# Minibinder mutations against an antibiotic biosynthesis monooxygenase

The target was an antibiotic biosynthesis monooxygenase from the Bacteroidota/Chlorobiota group.

Target sequence: MPKPLIRIVTMTFRPECAAAFVQLFDSVSDRIRRSPGCRHLTLLRDVDHPARFTTYSVWDSQDHLDDYRATTLFETTWKETKSMFAEPPVATSYVVERSDGAITSNQPLAGT

Starting binder: MEIVYQKEDLRVVKDDEGYFIPYFLAGEEWLPIDLDENGEPRKFKTLLELADYVIKNQDKFDLPRSSLNLVKEFREEVLR

The two are predicted to dock like this:
Amino acid sequence: MPKPLIRIVTMTFRPECAAAFVQLFDSVSDRIRRSPGCRHLTLLRDVDHPARFTTYSVWDSQDHLDDYRATTLFETTWKETKSMFAEPPVATSYVVERSDGAITSNQPLAGT
Amino acid sequence: MEIVYQKEDLRVVKDDEGYFIPYFLAGEEWLPIDLDENGEPRKFKTLLELADYVIKNQDKFDLPRSSLNLVKEFREEVLR
Repeated sequence: MPKPLIRIVTMTFRPECAAAFVQLFDSVSDRIRRSPGCRHLTLLRDVDHPARFTTYSVWDSQDHLDDYRATTLFETTWKETKSMFAEPPVATSYVVERSDGAITSNQPLAGT
Repeated sequence: MEIVYQKEDLRVVKDDEGYFIPYFLAGEEWLPIDLDENGEPRKFKTLLELADYVIKNQDKFDLPRSSLNLVKEFREEVLR
């Protein structure tokens, strides 16, 4: 069985765009989470850089992430998101080596 | 600084020392696709080296499929 893939994307926005990015994320996050193979999606904000955000997502496989990234949903979201960047984004993919919890769980997030 | 390629949201610039730098359109401004360890735009000695680097590191840049295809088209033009 292939291990789930964790995708980390860090994006630095112009300060005046930070709120707009959060609104964009809120408008698409449910659709992203419903993509085939998406188990989890969380948006994090850097405590020391209020316009720097990181998405943490979990996918059934690299193929599922690749399929999502080929969708119109991804293309249109990325086009709008990049218009707000102050710096190029940086992304990295991981597999879990060790964990104490179910970081790959499909459990609903609090407040849903 | 001389623009040596531009199509859609991709731009390649040749600097005064002859190095090539790839940029993408971010709203009204062009941002470098990548920064080096000093926070400066990453530079390449040749266009082929630039194209190969961007394709190889496509996951790091979070490029959508359309942008990646554009870089692949650019690479094919460089090889002709």

Every statement about binding here comes from a modelled interface, with structures and outcomes alike computed rather than measured.

## 1. A26S

A26S, in the binder's third strand, left predicted binding about where it started. Ala26 had only grazed the target, whereas serine hydrogen-bonded to target Arg14 and the backbone of Lys82, Ser83 and Phe85. Binder Gly27 also gained a backbone hydrogen bond with target Ser83. The new bonds may merely have repaid the cost of displacing water, and the starting design remained the running best.

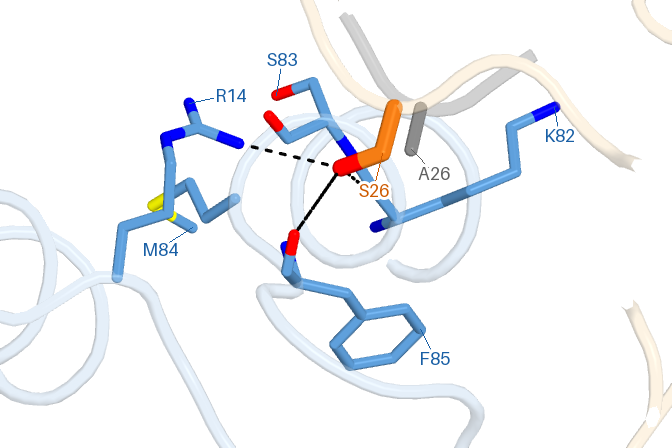
A26S with target Arg14, Lys82, Ser83 and Phe85; the old side chain is gray, the new one orange and target residues blue. The close-ups each come from a single predicted structure, whose polar contacts are dashed; some don't hold up in repeat predictions, and the text doesn't count them.

## 2. P64D

The loop mutant P64D outperformed the starting design in silico and became the running best. Proline had rested against target Phe74 and Trp78. Aspartate kept the Trp78 contact and formed a salt bridge with target Lys82, apparently outweighing the nearby like charge of target Glu75.

Binder Ser67 gained a hydrogen bond to the same lysine, and binder Gly27 a backbone bond with target Ser83, while binder Phe24, Lys60 and Ser66 gave up some contact.

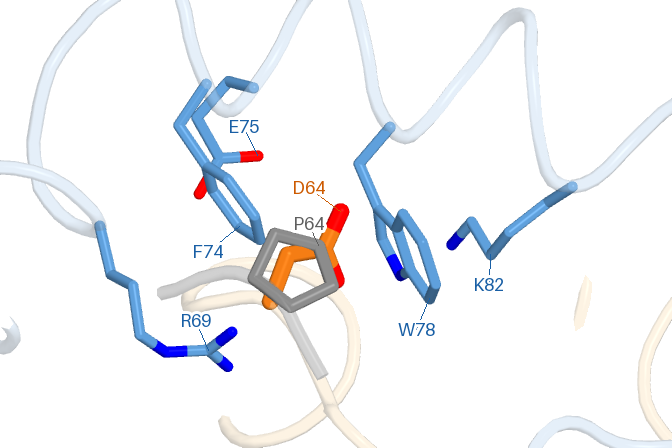
P64D beside target Phe74, Glu75, Trp78 and Lys82.

## 3. G27V

G27V was predicted to weaken binding severely. The loop glycine had been hydrogen-bonded, backbone to backbone, with target Ser83, and the mutant could not be placed reliably on the target. A branched valine may not tolerate the conformation or close approach that glycine allowed.

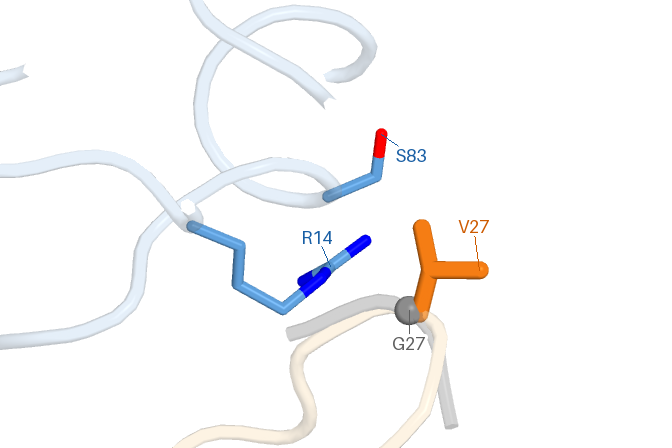
G27V overlaid on the earlier pose, with target Arg14 and Ser83.

## 4. D62Q

D62Q made no appreciable difference to predicted binding and was not kept. The loop aspartate had formed salt bridges with target Arg7 and Arg69. Glutamine hydrogen-bonded to Arg7 and still lay against target Val9 and Trp78, while binder Asp59 picked up a salt bridge with Arg69, possibly compensating for the missing charge.

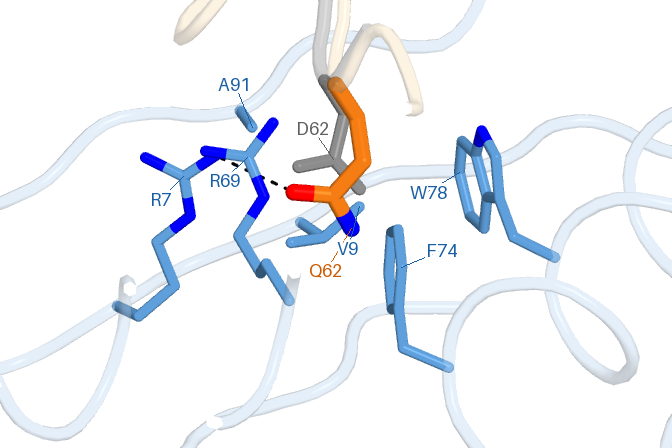
D62Q among target Arg7, Val9, Arg69 and Trp78.

## 5. D64K

A large predicted loss followed D64K. The mutant had no dependable bound arrangement from which to read contacts. Reversing the charge in this loop probably turned the aspartate's attraction to target Lys82 into repulsion.

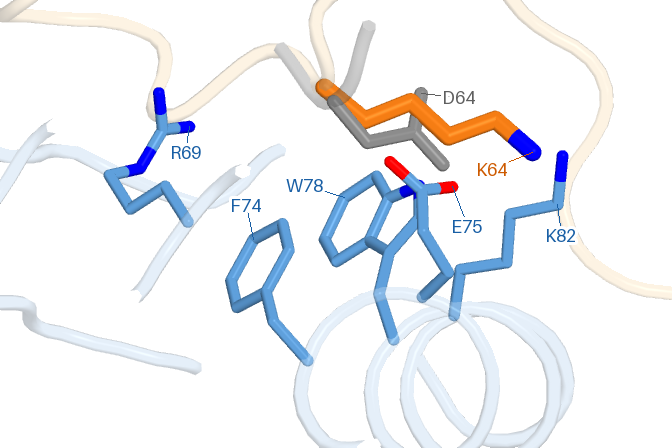
D64K with target Glu75, Trp78 and Lys82.

## 6. I33K

The loop mutant I33K underperformed badly in silico. Isoleucine had only brushed target Pro88, yet with lysine the binder's placement became uncertain. So faint a contact does not explain the loss; the hydrophobic side chain may instead have supported the binder's own fold.

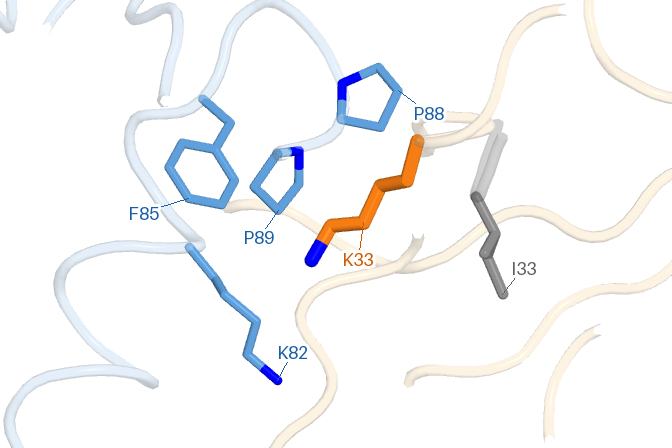
I33K superimposed on the earlier pose, near target Lys82, Phe85, Pro88 and Pro89.

## 7. K60R

With K60R, in the binder's first helix, predicted binding was essentially unchanged, and lysine stayed. Both residues made a main-chain hydrogen bond with target Ala91, an interaction that needs no particular side chain.

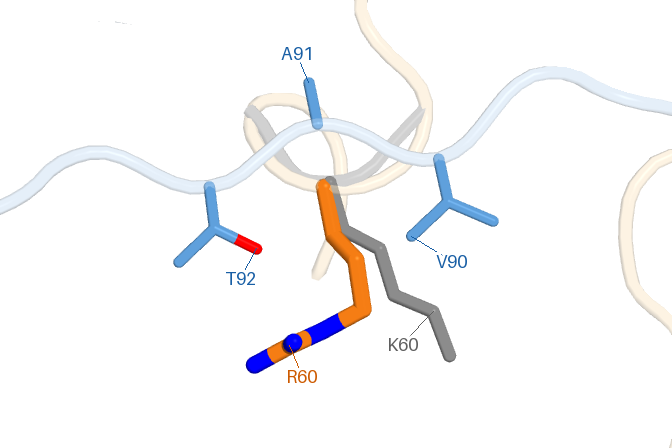
K60R alongside target Val90, Ala91 and Thr92.

## 8. D64M

The D64M mutant was predicted to bind far more weakly than the running best. Uncharged methionine only skimmed target Lys82, giving up aspartate's salt bridge and its packing against target Glu75 and Trp78. The hydrogen bonds from binder Gly27 and Ser67 also vanished, suggesting a disturbance well beyond the mutated loop.

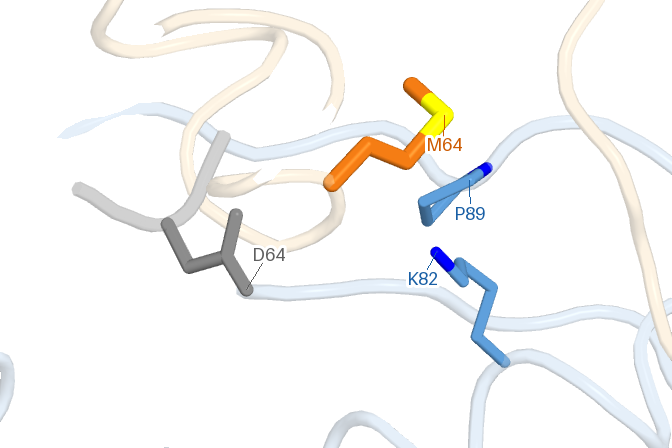
D64M with the old binder overlaid on the new pose, showing target Lys82 and Pro89.

## 9. D64N

D64N gave a predicted loss, though a milder one than lysine or methionine. Asparagine lay against target Phe74, Glu75 and Trp78 and hydrogen-bonded to Glu75, but lacked the salt bridge to target Lys82. Because it resembles aspartate in size and shape, the comparison points to the negative charge as the useful feature.

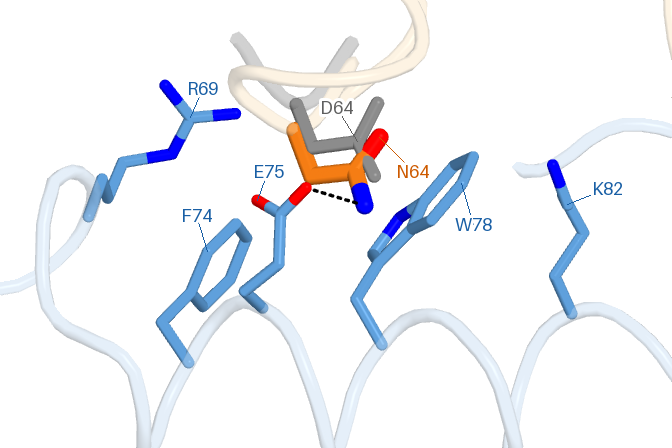
D64N next to target Phe74, Glu75, Trp78 and Lys82.

## 10. I33L

I33L underperformed the running best in silico. Leucine, like isoleucine, made only glancing contact with target Pro88, so the interface offered no explanation. Taken with I33K, this suggests that the loop depended on isoleucine's shape as well as its hydrophobicity.

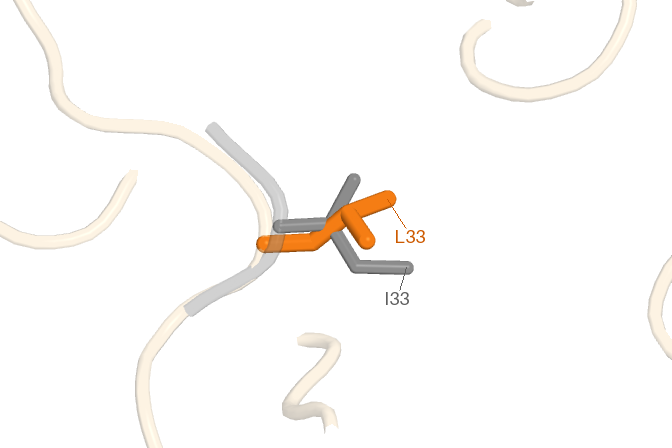
I33L, with no target residue near enough to draw.

## 11. L63E

L63E was predicted to weaken binding greatly. The loop leucine had bonded to target Arg69 through its backbone; glutamate formed salt bridges with target Arg7 and Arg69 and met Phe74 and Trp78. However, neighbouring binder Asp62 lost its Arg7 salt bridge and its hold on Trp78. The adjacent acids probably competed for the same site.

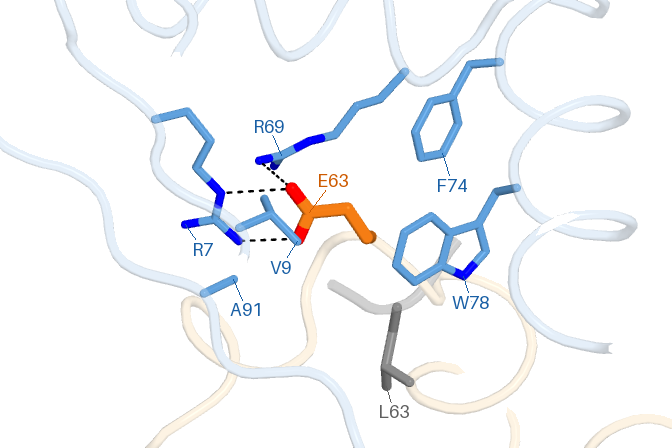
L63E among target Arg7, Arg69, Phe74 and Trp78.

## 12. D62M

The D62M mutant was predicted to bind more weakly. Methionine settled against target Val9, Phe74, Trp78, Pro89 and Ala91, but lost aspartate's salt bridges to target Arg7 and Arg69 and its backbone bond to Trp78. Since glutamine had been tolerated, this position seemed to need polar bonding more than extra hydrophobic contact.

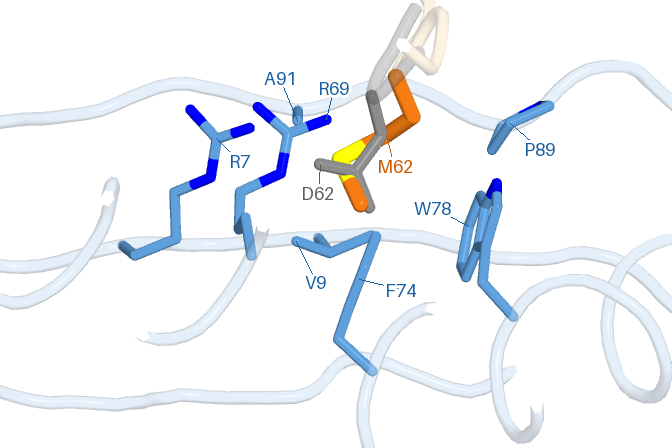
D62M surrounded by target Arg7, Val9, Arg69, Phe74 and Trp78.

## 13. S67H

S67H, in the binder's second helix, brought a steep predicted loss. Serine had hydrogen-bonded to target Lys82, which histidine scarcely contacted. Backbone bonds from binder Gly27 to target Ser83 and from binder Asp62 to target Trp78 also disappeared, perhaps because the ring was too bulky for the space.

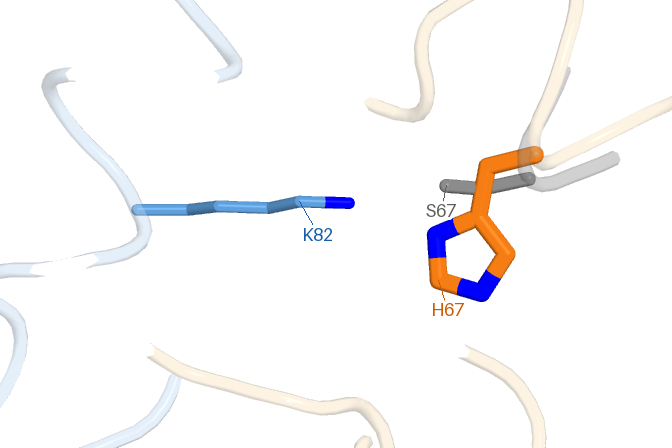
S67H beside target Lys82.

## 14. A26Y

In silico, A26Y underperformed by a wide margin. Tyrosine reached from the strand to pack against target Lys82, Phe85 and Pro89, where alanine had made little contact. Meanwhile, binder Asp9 lost its salt bridge with Lys82, and binder Phe24 left target Phe85 and Pro88. Unlike the small serine, the large ring appeared to displace existing contacts.

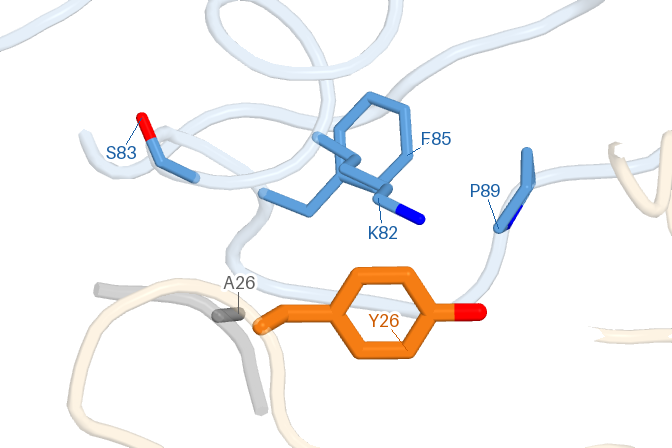
A26Y with target Lys82, Ser83, Phe85 and Pro89.

## 15. L35K

The loop mutation L35K was predicted to be roughly neutral and was not carried forward. Lysine rested on target Pro88 as leucine had, its aliphatic stem presumably supplying a similar surface.

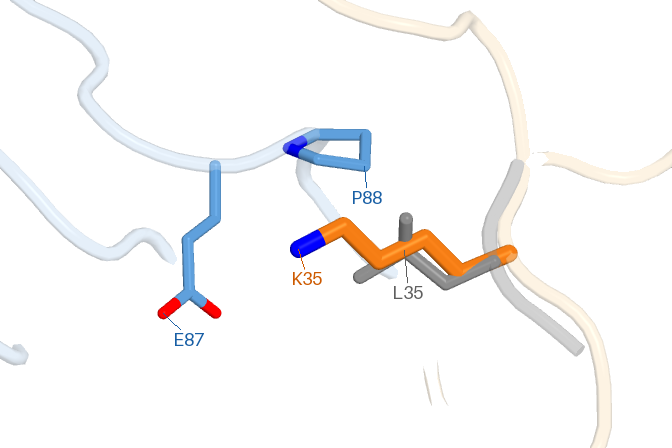
L35K near target Glu87 and Pro88.

## 16. F24M

F24M, in the binder's third strand, was predicted to weaken binding. Phenylalanine had packed against target Phe85 and Pro88, whereas methionine found no consistent partner. Binder Asp9 and Gly27 also lost their bonds to target Lys82 and Ser83, respectively. The rigid aromatic ring likely helped seat this side of the binder.

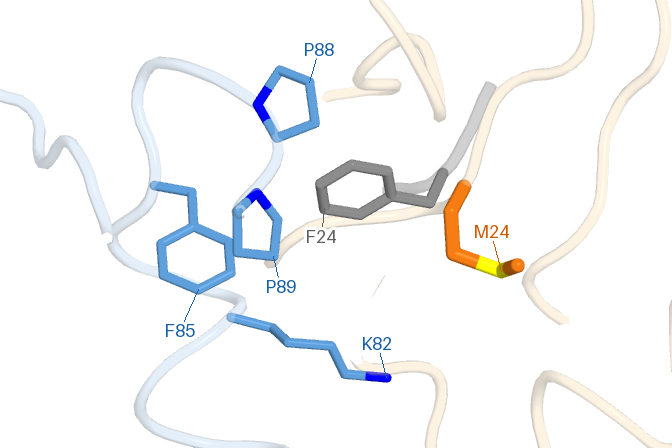
F24M with target Lys82, Phe85, Pro88 and Pro89.

## 17. F61M

The F61M mutant, altered in the binder's first helix, was predicted to bind more tightly and became the running best, retaining P64D. Both side chains made only marginal contact with target Pro89, so direct contacts do not account for the gain. Flexible methionine may have helped the adjoining binder loop settle.

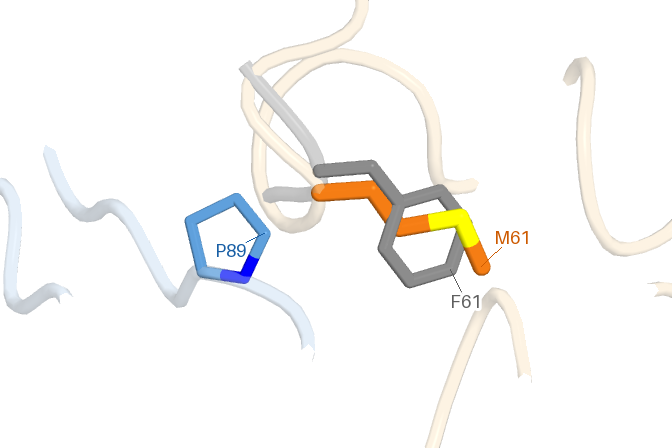
F61M beside target Pro89.

## 18. K60T

K60T performed about as well in silico as the new running best and was not adopted. Threonine preserved the main-chain hydrogen bond with target Ala91, as arginine had, suggesting that neither length nor positive charge mattered much at this helix position.

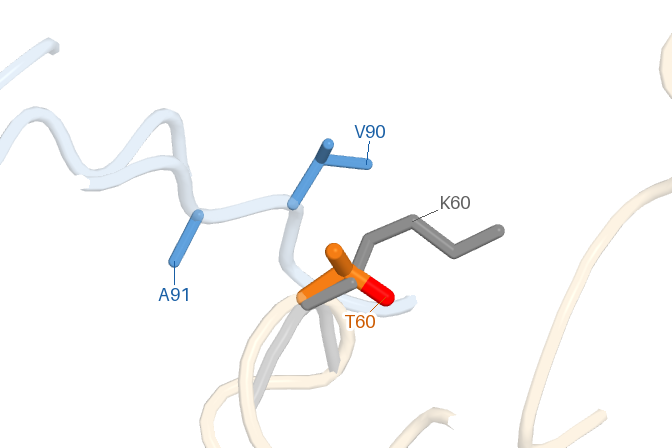
K60T alongside target Val90 and Ala91.

## The final design and what the predictions favored

The best design overall was P64D/F61M, predicted to bind far more tightly than the start.

Final binder: MEIVYQKEDLRVVKDDEGYFIPYFLAGEEWLPIDLDENGEPRKFKTLLELADYVIKNQDKMDLDRSSLNLVKEFREEVLR

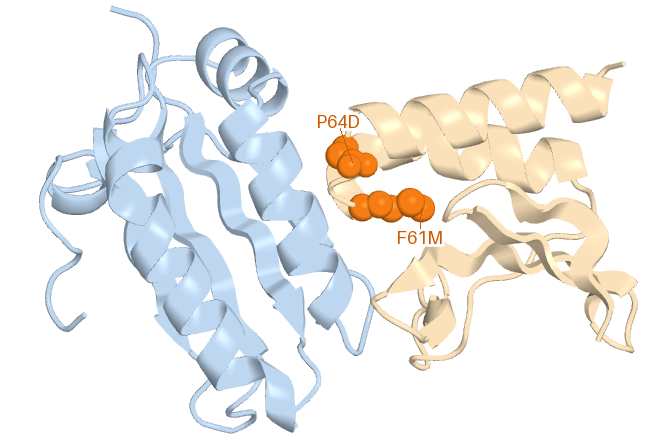
The final complex, with the target pale blue, the binder pale orange and side chains that differ from the start as orange spheres.

The predictions favored a binder that met the target's basic residues with well-placed acidic and polar groups. Binder Asp64, Asp9 and the small Ser67 engaged target Lys82, and every alternative tried at position 64 did worse. Binder position 62 suited aspartate or glutamine, able to bond with target Arg7 while lying against Val9 and Trp78.

The target's loop from Phe85 to Pro88 was covered by binder Phe24, Leu31 and Leu35, with the aromatic ring preferred at 24 and lysine tolerated at 35. Binder Gly27 and Lys60 contributed through their backbones, and position 60 accepted varied side chains. Binder Ile33 and Met61 were favored despite minimal target contact.

The predictions disfavored added bulk at binder positions 27 and 67, a large ring at 26, and an acid at 63 beside Asp62. New contacts were a poor trade when they displaced established ones.